Designing a minibinder against a PIN domain-containing protein from Lentisphaera

Target, the Lentisphaera PIN domain-containing protein: MNILLDTHAFICFSSNQMDKLSQKAISSFLGINNEIFLSKASIWEMAIKINIGKIRLSKSVESLISTAVKNNIKILNTELKHILNYQKLKLHHNDPFDRLIISSAYSEQMKIISCDEKFSLYEEIVDIIW

Starting minibinder: MSLEEEFFRIVEKYIEDEEDRREAEEKVREAVREEDSLVMKLRKLLEGPWKKAKGISKLVEEFAEVLLQ

This is the structural model for those sequences.
Amino acid sequence: MNILLDTHAFICFSSNQMDKLSQKAISSFLGINNEIFLSKASIWEMAIKINIGKIRLSKSVESLISTAVKNNIKILNTELKHILNYQKLKLHHNDPFDRLIISSAYSEQMKIISCDEKFSLYEEIVDIIW
Amino acid sequence: MSLEEEFFRIVEKYIEDEEDRREAEEKVREAVREEDSLVMKLRKLLEGPWKKAKGISKLVEEFAEVLLQ
């Protein structure tokens, strides 16, 4: 199955913060029949948050992405249909990065790994793994 | 038991071919040395010759249990 990581889950996987992940999230990430994706929305979100001092990572975003790609994580480009479907999402919250991740997963028929309870508000249209 | 030894035990339990076992253990050793990349390197390892392993789903669960310790 195709699985999209939310931004927080990606940071946890790339920084070996396993105690912040569920066993179901880890097992899904390691599953041999699963393709793992990272959205460019997450990359943009990380770049912004580092630039404004909201998060600090031990390695650069470029290094984290390079490692992810070398380990067969795929980068999901943002397509026009992801943006158009974004407009159709119920407004349960205002975070534009999370909503673009949700619309992208919906558009591509992907599941999302996320512990954020705000993602569960969209469970009618996207399967959330945690 | 060390983190390496726990993963080696799982590798030996599920991978029957000696050459595949040696390769898997070497990649596990490398992955453990660079803690920040551990789970990503394990994911790549599991995509390789392990597709033929009987009980691969159970192996994945055991790896996840070790990672959560």

All structures and changes in binding were predicted by computation, and none was checked by measurement.

1. The first round made the substitution V39A in helix 3 of the starting design, and the variant was expected to be a much stronger binder. Val39 had rested against the target's Phe13, Met18, Phe29 and Leu30, and alanine kept all but Leu30. In the adjoining binder loop, Ser37 gained hydrogen bonds to the backbone of target Ser14 and, through its own backbone, to target Asn16. The smaller side chain may have let the loop settle closer. This variant became the template, the best design so far and the basis for further substitutions.

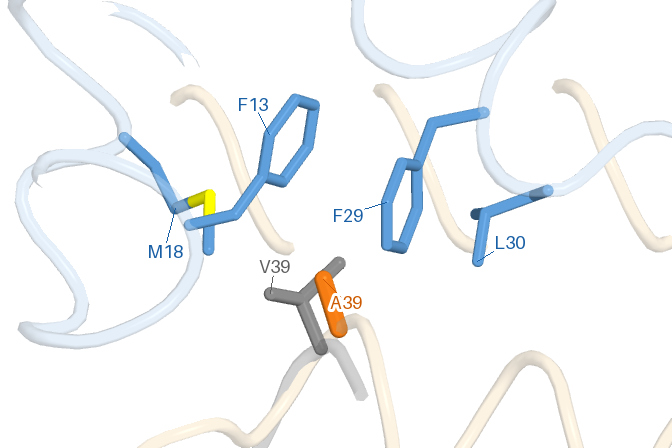
V39A beside target Phe13, Met18, Phe29 and Leu30, with the old side chain gray, the new one orange and the target's residues blue. Here and below, any dashes link polar atoms that lie close in one sampled model; the description keeps to bonds found in a majority of the models.

2. With L46W in helix 3, the design was expected to be a weaker binder than the template. Leu46 had packed against target Leu30, whereas tryptophan hydrogen-bonded to that residue's backbone and leaned on target Ile32. Binder Ser37 lost its backbone-to-backbone bond with target Ser14, and binder Arg43 lost its bond to the backbone of target Asn34. The bulky ring probably made its new contacts at the cost of disturbing others, and Leu46 was retained.

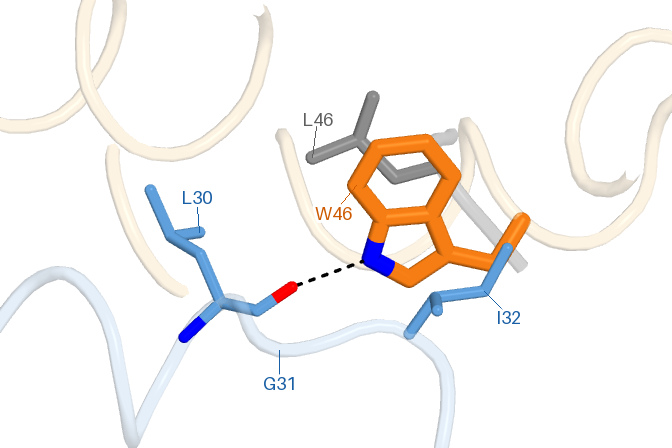
L46W with target Leu30, Gly31 and Ile32.

3. E47V, also in helix 3, was expected to give a binder of about the same strength. Glutamate's hydrogen bond to target Asn72 gave way to a nonpolar contact with target Ile32, and binder Arg43 now touched target Leu30. Meanwhile, the binder's Glu35 and Ser37 lost hydrogen bonds to target Asn16 and Ser14, respectively. Gains and losses may have cancelled, and the template did not change.

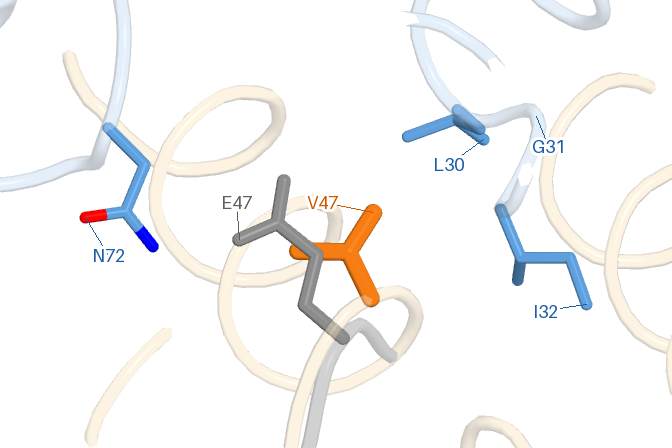
E47V with target Leu30, Gly31, Ile32 and Asn72.

4. This round paired E35G, in the loop before helix 3, with E47L, and the result was expected to be a stronger binder. Gly35 kept the hydrogen bond to target Asn16, which ran through the binder's backbone and needed no side chain. Leu47 exchanged the bond to target Asn72 for packing against target Ile32. Binder Lys51 lost contact with that isoleucine, and binder Arg43 lost a bond to the backbone of target Asn71. Leucine may have covered Ile32 better than the shorter valine, or glycine may have eased the loop's turn, but neither was tested alone. Both entered the template.

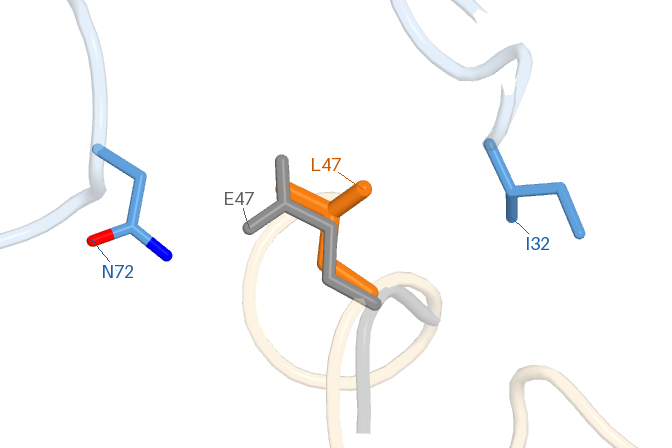
E47L with target Ile32 and Asn72.

5. After E65T in helix 4, the design was expected to be neither a stronger nor a weaker binder. Glu65 had only grazed target Gln23, while threonine formed a hydrogen bond to it, and binder Val60 gained contact with target Ser27. An exposed hydrogen bond competes with water, which may explain the lack of benefit. The substitution was not kept.

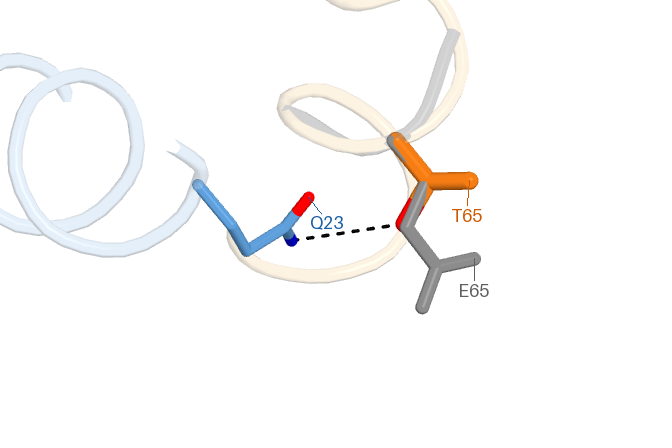
E65T with target Gln23.

6. The L68M variant, altered near the end of helix 4, was expected to be a comparable binder to the template. Methionine preserved leucine's contacts with the target's Gln23 and Ile26 and extended to Ser22, while binder Val60 again met target Ser27. Either nonpolar side chain seemed able to cover this patch, and Leu68 stayed.

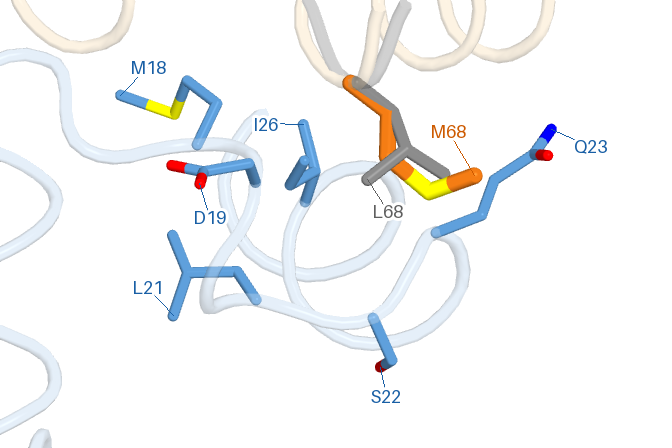
L68M with target Met18, Ser22, Gln23, Ile26 and their neighbors.

7. V60G in helix 4 was expected to produce a weaker binder. Valine had lain against target Leu30, which glycine hardly reached. Lost nonpolar packing was a possible cost in this particular template, although so small a change in contacts offered no firm explanation. Val60 remained in place.

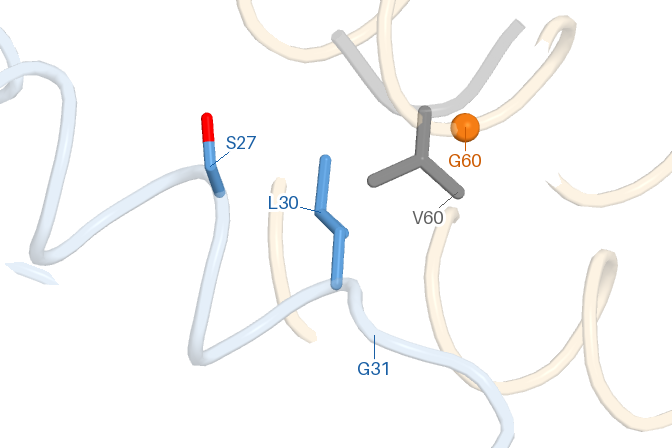
V60G with target Ser27, Leu30 and Gly31.

8. This round combined F8K in helix 1, D20E in helix 2, G48R in a loop and E65D in helix 4, and the design was expected to be a stronger binder. Positions 8, 20 and 48 had no lasting contact with the target before or after. Asp65 hydrogen-bonded to target Gln23, which glutamate had only brushed. Elsewhere, binder Arg43 regained its bond to the backbone of target Asn71, and binder Leu47 and Val60 gained packing against target Asn72 and Ser27, respectively. Thr65 had also bonded to Gln23 without benefit, so that bond alone was an unlikely explanation. All four substitutions were carried forward, with their separate contributions unknown.

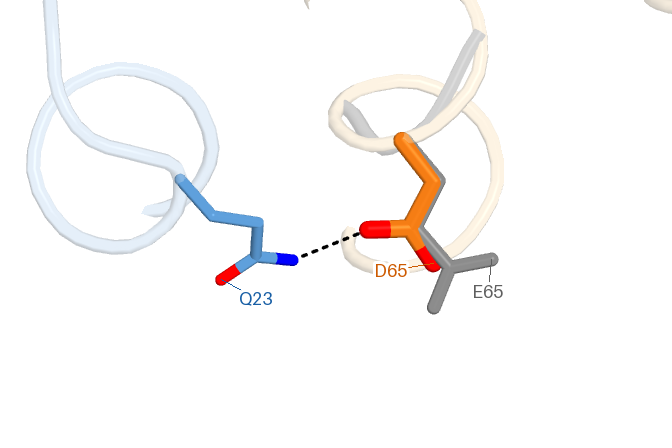
E65D with target Gln23.

9. With R43L, K44D and L47F in helix 3 and D65E in helix 4, the variant was expected to be a much weaker binder. It could not be placed reliably on the target, so only the old contacts could be interpreted. Binder Arg43 had hydrogen-bonded to the target backbone at Phe29, Asn34, Asn71 and Asn72, and binder Lys44 had done so at Lys70. Leucine and aspartate side chains could not donate such bonds, a plausible cause of the decline. However, the packing of binder Leu47 and the hydrogen bond of binder Asp65 were also at stake. None of the substitutions was kept.

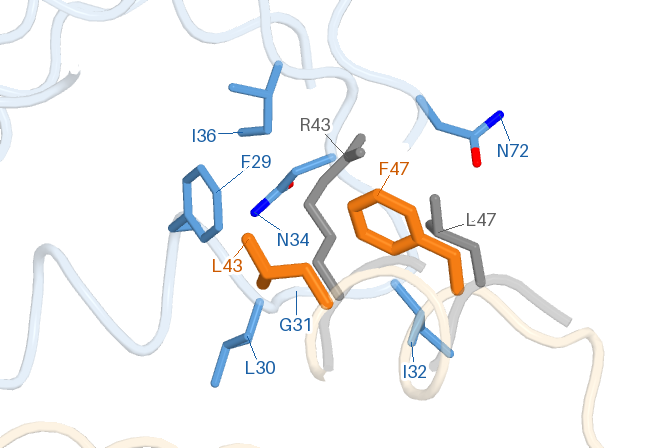
R43L and L47F, with the variant laid onto the earlier design's pose, near target Phe29, Ile32, Asn34, Ile36 and Asn72.

10. F63I in helix 4 was expected to yield a weaker binder. Isoleucine packed against target Leu30, which phenylalanine had scarcely reached, and binder Leu67 gained contact with target Met18. These added contacts did not explain the result. The aromatic ring may have supported the binder's own fold, and it stayed in the template.

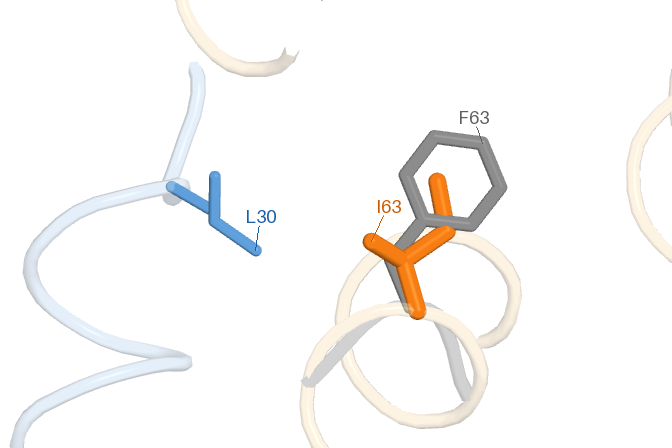
F63I with target Leu30.

11. The design carrying L46D in helix 3 was expected to be a much weaker binder. Leucine had covered target Leu30, but aspartate made no consistent contact with the target. Binder Lys44 also lost its bond to the backbone of target Lys70, and binder Leu47 parted from target Asn72. A short, charged side chain was probably ill suited to this nonpolar surface. Together with the tryptophan result, this suggested a need for a hydrophobic residue of moderate size, and Leu46 was kept.

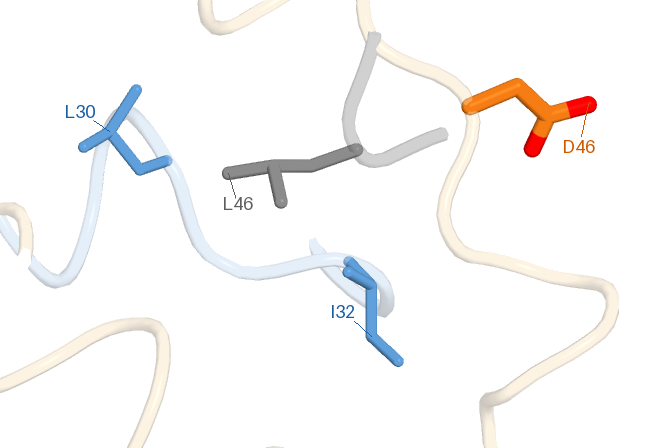
L46D with target Leu30 and Ile32.

12. A39I in helix 3 was expected to make the design a weaker binder. Isoleucine held alanine's contacts with the target's Phe13, Met18 and Phe29 and added Ile26 and Leu30. However, hydrogen bonds were lost between binder Ser37 and target Ser14, and between the backbone of binder Glu61 and target Gln23. Binder Leu67 also shifted from target Ile26 to Met18. Like valine, isoleucine touched more of the target yet fared worse than alanine, suggesting that a branched side chain propped the surfaces apart. Ala39 remained.

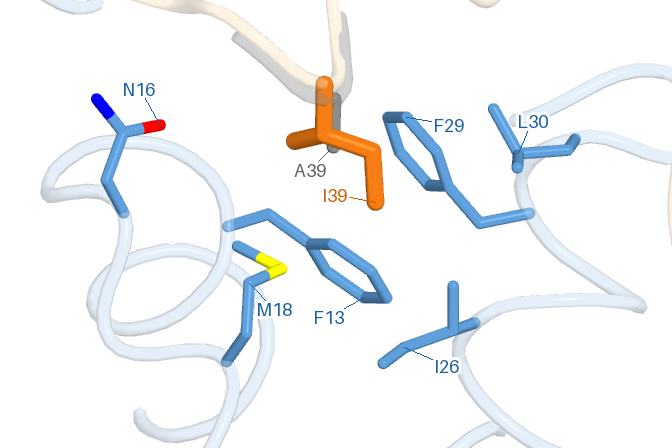
A39I with target Phe13, Asn16, Met18, Ile26, Phe29 and Leu30.

13. With K44R in helix 3, the variant was expected to be about as strong a binder as the template. Arginine still packed against target Asn71, but it lacked lysine's hydrogen bond to the backbone of target Lys70 and brought its positive charge near that residue's own. These contacts looked unfavorable and did not account for the neutral outcome, unless the bond contributed little. Lys44 was retained.

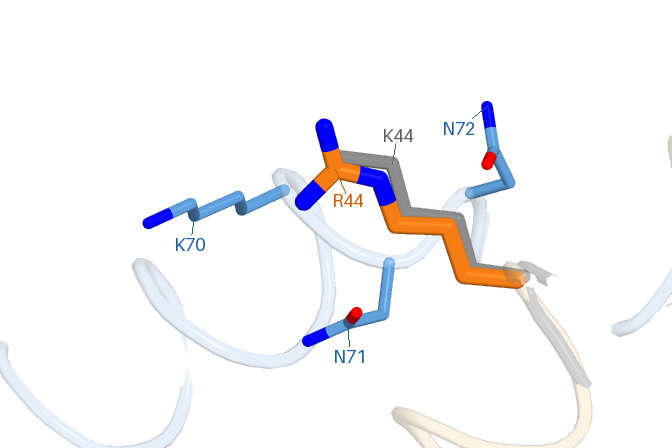
K44R with target Lys70, Asn71 and Asn72.

14. Together, K44D in helix 3 and V60F in helix 4 were expected to give a weaker binder. Asp44 stayed against target Asn71 and hydrogen-bonded to target Asn72 instead of the Lys70 backbone. Phe60 left the target's Ser27 and spread across Leu30, Gly31 and Ile32. Among other shifts, binder Leu46 lost target Leu30, and binder Met40 and Arg43 lost their contacts with target Asn71. The ring may have crowded Leu46, or the charge reversal may have moved helix 3. The two effects could not be separated, and both substitutions were dropped.

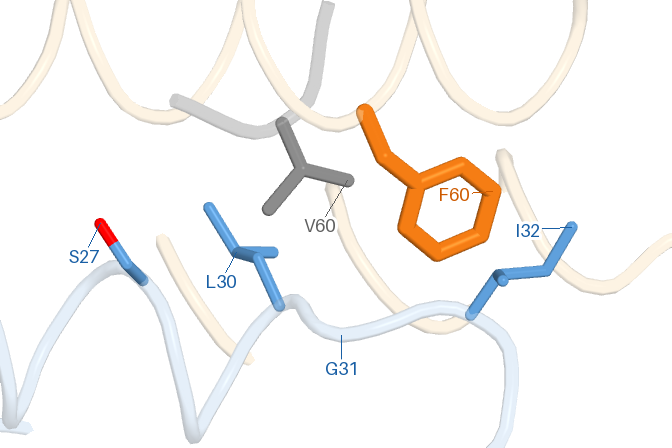
V60F with target Ser27, Leu30, Gly31 and Ile32.

15. This round introduced R43L and L46F in helix 3 with I56V and L67I in helix 4, and the product was expected to be a much weaker binder. No dependable bound arrangement emerged. In the template, Leu46, Ile56 and Leu67 had met target Leu30, Ile32 and Ile26, respectively, and their replacements were still nonpolar. R43L was the sharpest chemical change, removing the group that bonded to the target backbone. It was the leading suspect, though not an isolated one, and the template stood.

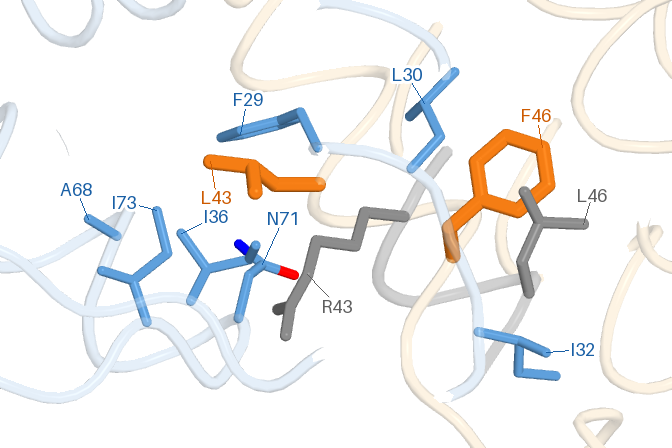
R43L and L46F with target Phe29, Leu30, Ile32, Ile36, Ala68, Asn71 and Ile73.

16. A variant with L38A and A39G in helix 3 and F63R and L68S in helix 4 was expected to be a much weaker binder. Its position on the target was uncertain. Previously, the backbone of binder Leu38 had bonded to target Asn16, Ala39 had sat against target Phe13, Met18 and Phe29, Phe63 had skimmed target Leu30, and Leu68 had covered target Gln23 and Ile26. Every substitution reduced hydrophobic character, and glycine may also have loosened the helix, so no single cause could be assigned. None was carried forward.

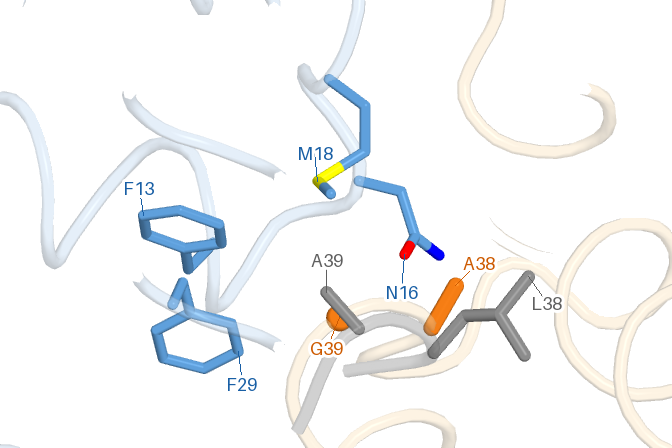
A39G and L38A with target Phe13, Asn16, Met18 and Phe29.

17. V60G was made in helix 4 of the current template, and the variant was expected to be a stronger binder. Valine had packed against target Ser27 and Leu30, while glycine kept only a faint contact with Leu30. Binder Leu67 gained target Met18, binder Leu47 lost target Asn72, and binder Arg43 gave up its bonds to the target backbone at Phe29 and Asn71. These contacts did not clearly explain the gain. The same substitution had been unfavorable in round 7, before the changes of round 8, so its effect apparently depended on the surrounding sequence. Gly60 joined the template.

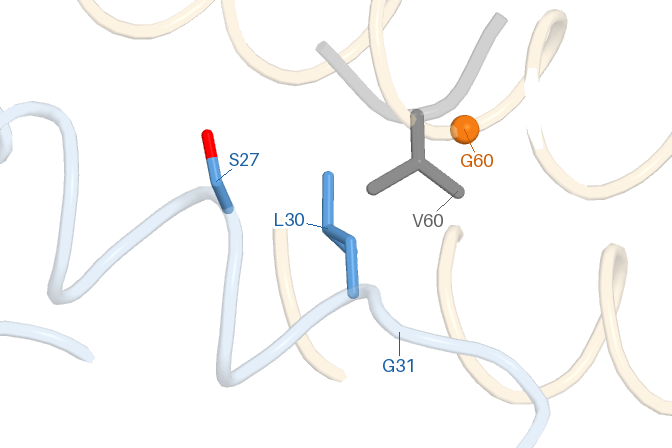
V60G with target Ser27, Leu30 and Gly31.

18. With R43E alone in helix 3, the design was expected to be a much weaker binder. Arginine had lain against target Phe29 and Ile36 and hydrogen-bonded to the target backbone at Asn34 and Asn72, whereas the glutamate variant had no well-defined placement. Backbone carbonyls accept hydrogen bonds, so a negatively charged acceptor was probably a poor replacement for a positively charged donor. This reading also fitted both variants containing R43L, and Arg43 was kept.

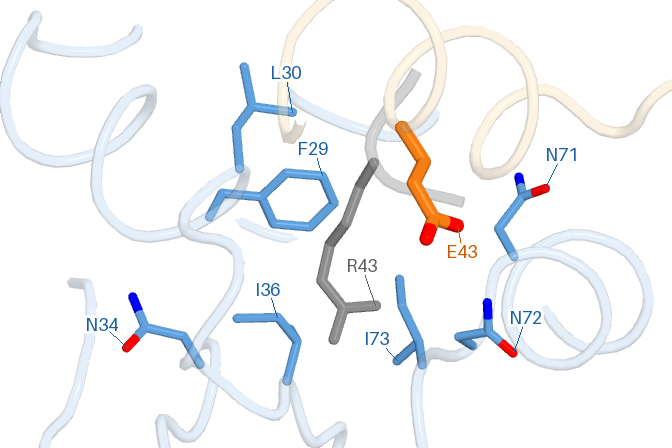
R43E with target Phe29, Asn34, Ile36, Asn72 and their neighbors.

The best design overall came from round 17 and was expected to be a much stronger binder than the starting design. It carried F8K, D20E, E35G, V39A, E47L, G48R, V60G and E65D, and its interface was predicted with confidence.

Final minibinder: MSLEEEFKRIVEKYIEDEEERREAEEKVREAVREGDSLAMKLRKLLLRPWKKAKGISKLGEEFADVLLQ

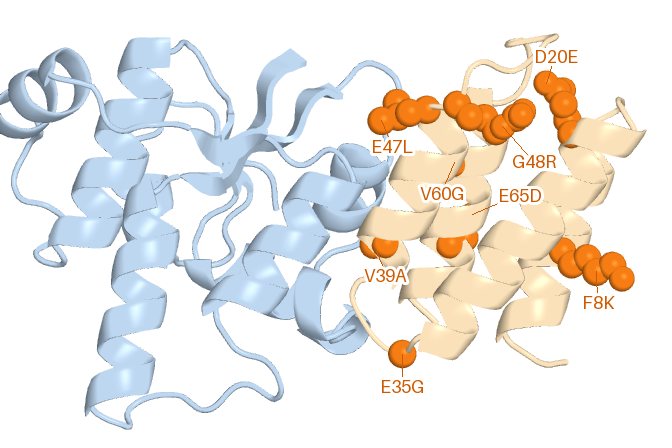
The whole final complex, with the target pale blue, the binder pale orange and the side chains that differ from the start as orange spheres.

Against this target, the predictions favored an interface centered on the binder's helix 3. Position 39 suited a small alanine against target Phe13, Met18 and Phe29. Binder Met40, never varied, lay among target residues including Phe10, Phe13, Phe29 and Ile73. Position 43 favored arginine, which could both pack and donate hydrogen bonds to the target backbone, while position 44 accepted lysine or arginine. Leucine was preferred at position 46, against target Leu30, and was accommodated at 47, against target Ile32.

Around this center, the binder's Gly35, Ser37 and Leu38 made backbone hydrogen bonds to target Asn16, Ser37 also held target Ser14, and binder Asp36 formed a salt bridge with target Lys59. Helix 4 supplied Ile56 against target Ile32 and the nonpolar Ala64, Leu67 and Leu68 around target Ile26, with methionine tolerated at 68. The predictions disfavored larger branched residues at 39, loss of arginine at 43, aspartate or tryptophan at 46, and isoleucine at 63, while the preference at 60 varied with the template. Overall, they favored a close fit that preserved key hydrogen bonds to the target backbone, and extra contacts alone were a poor guide.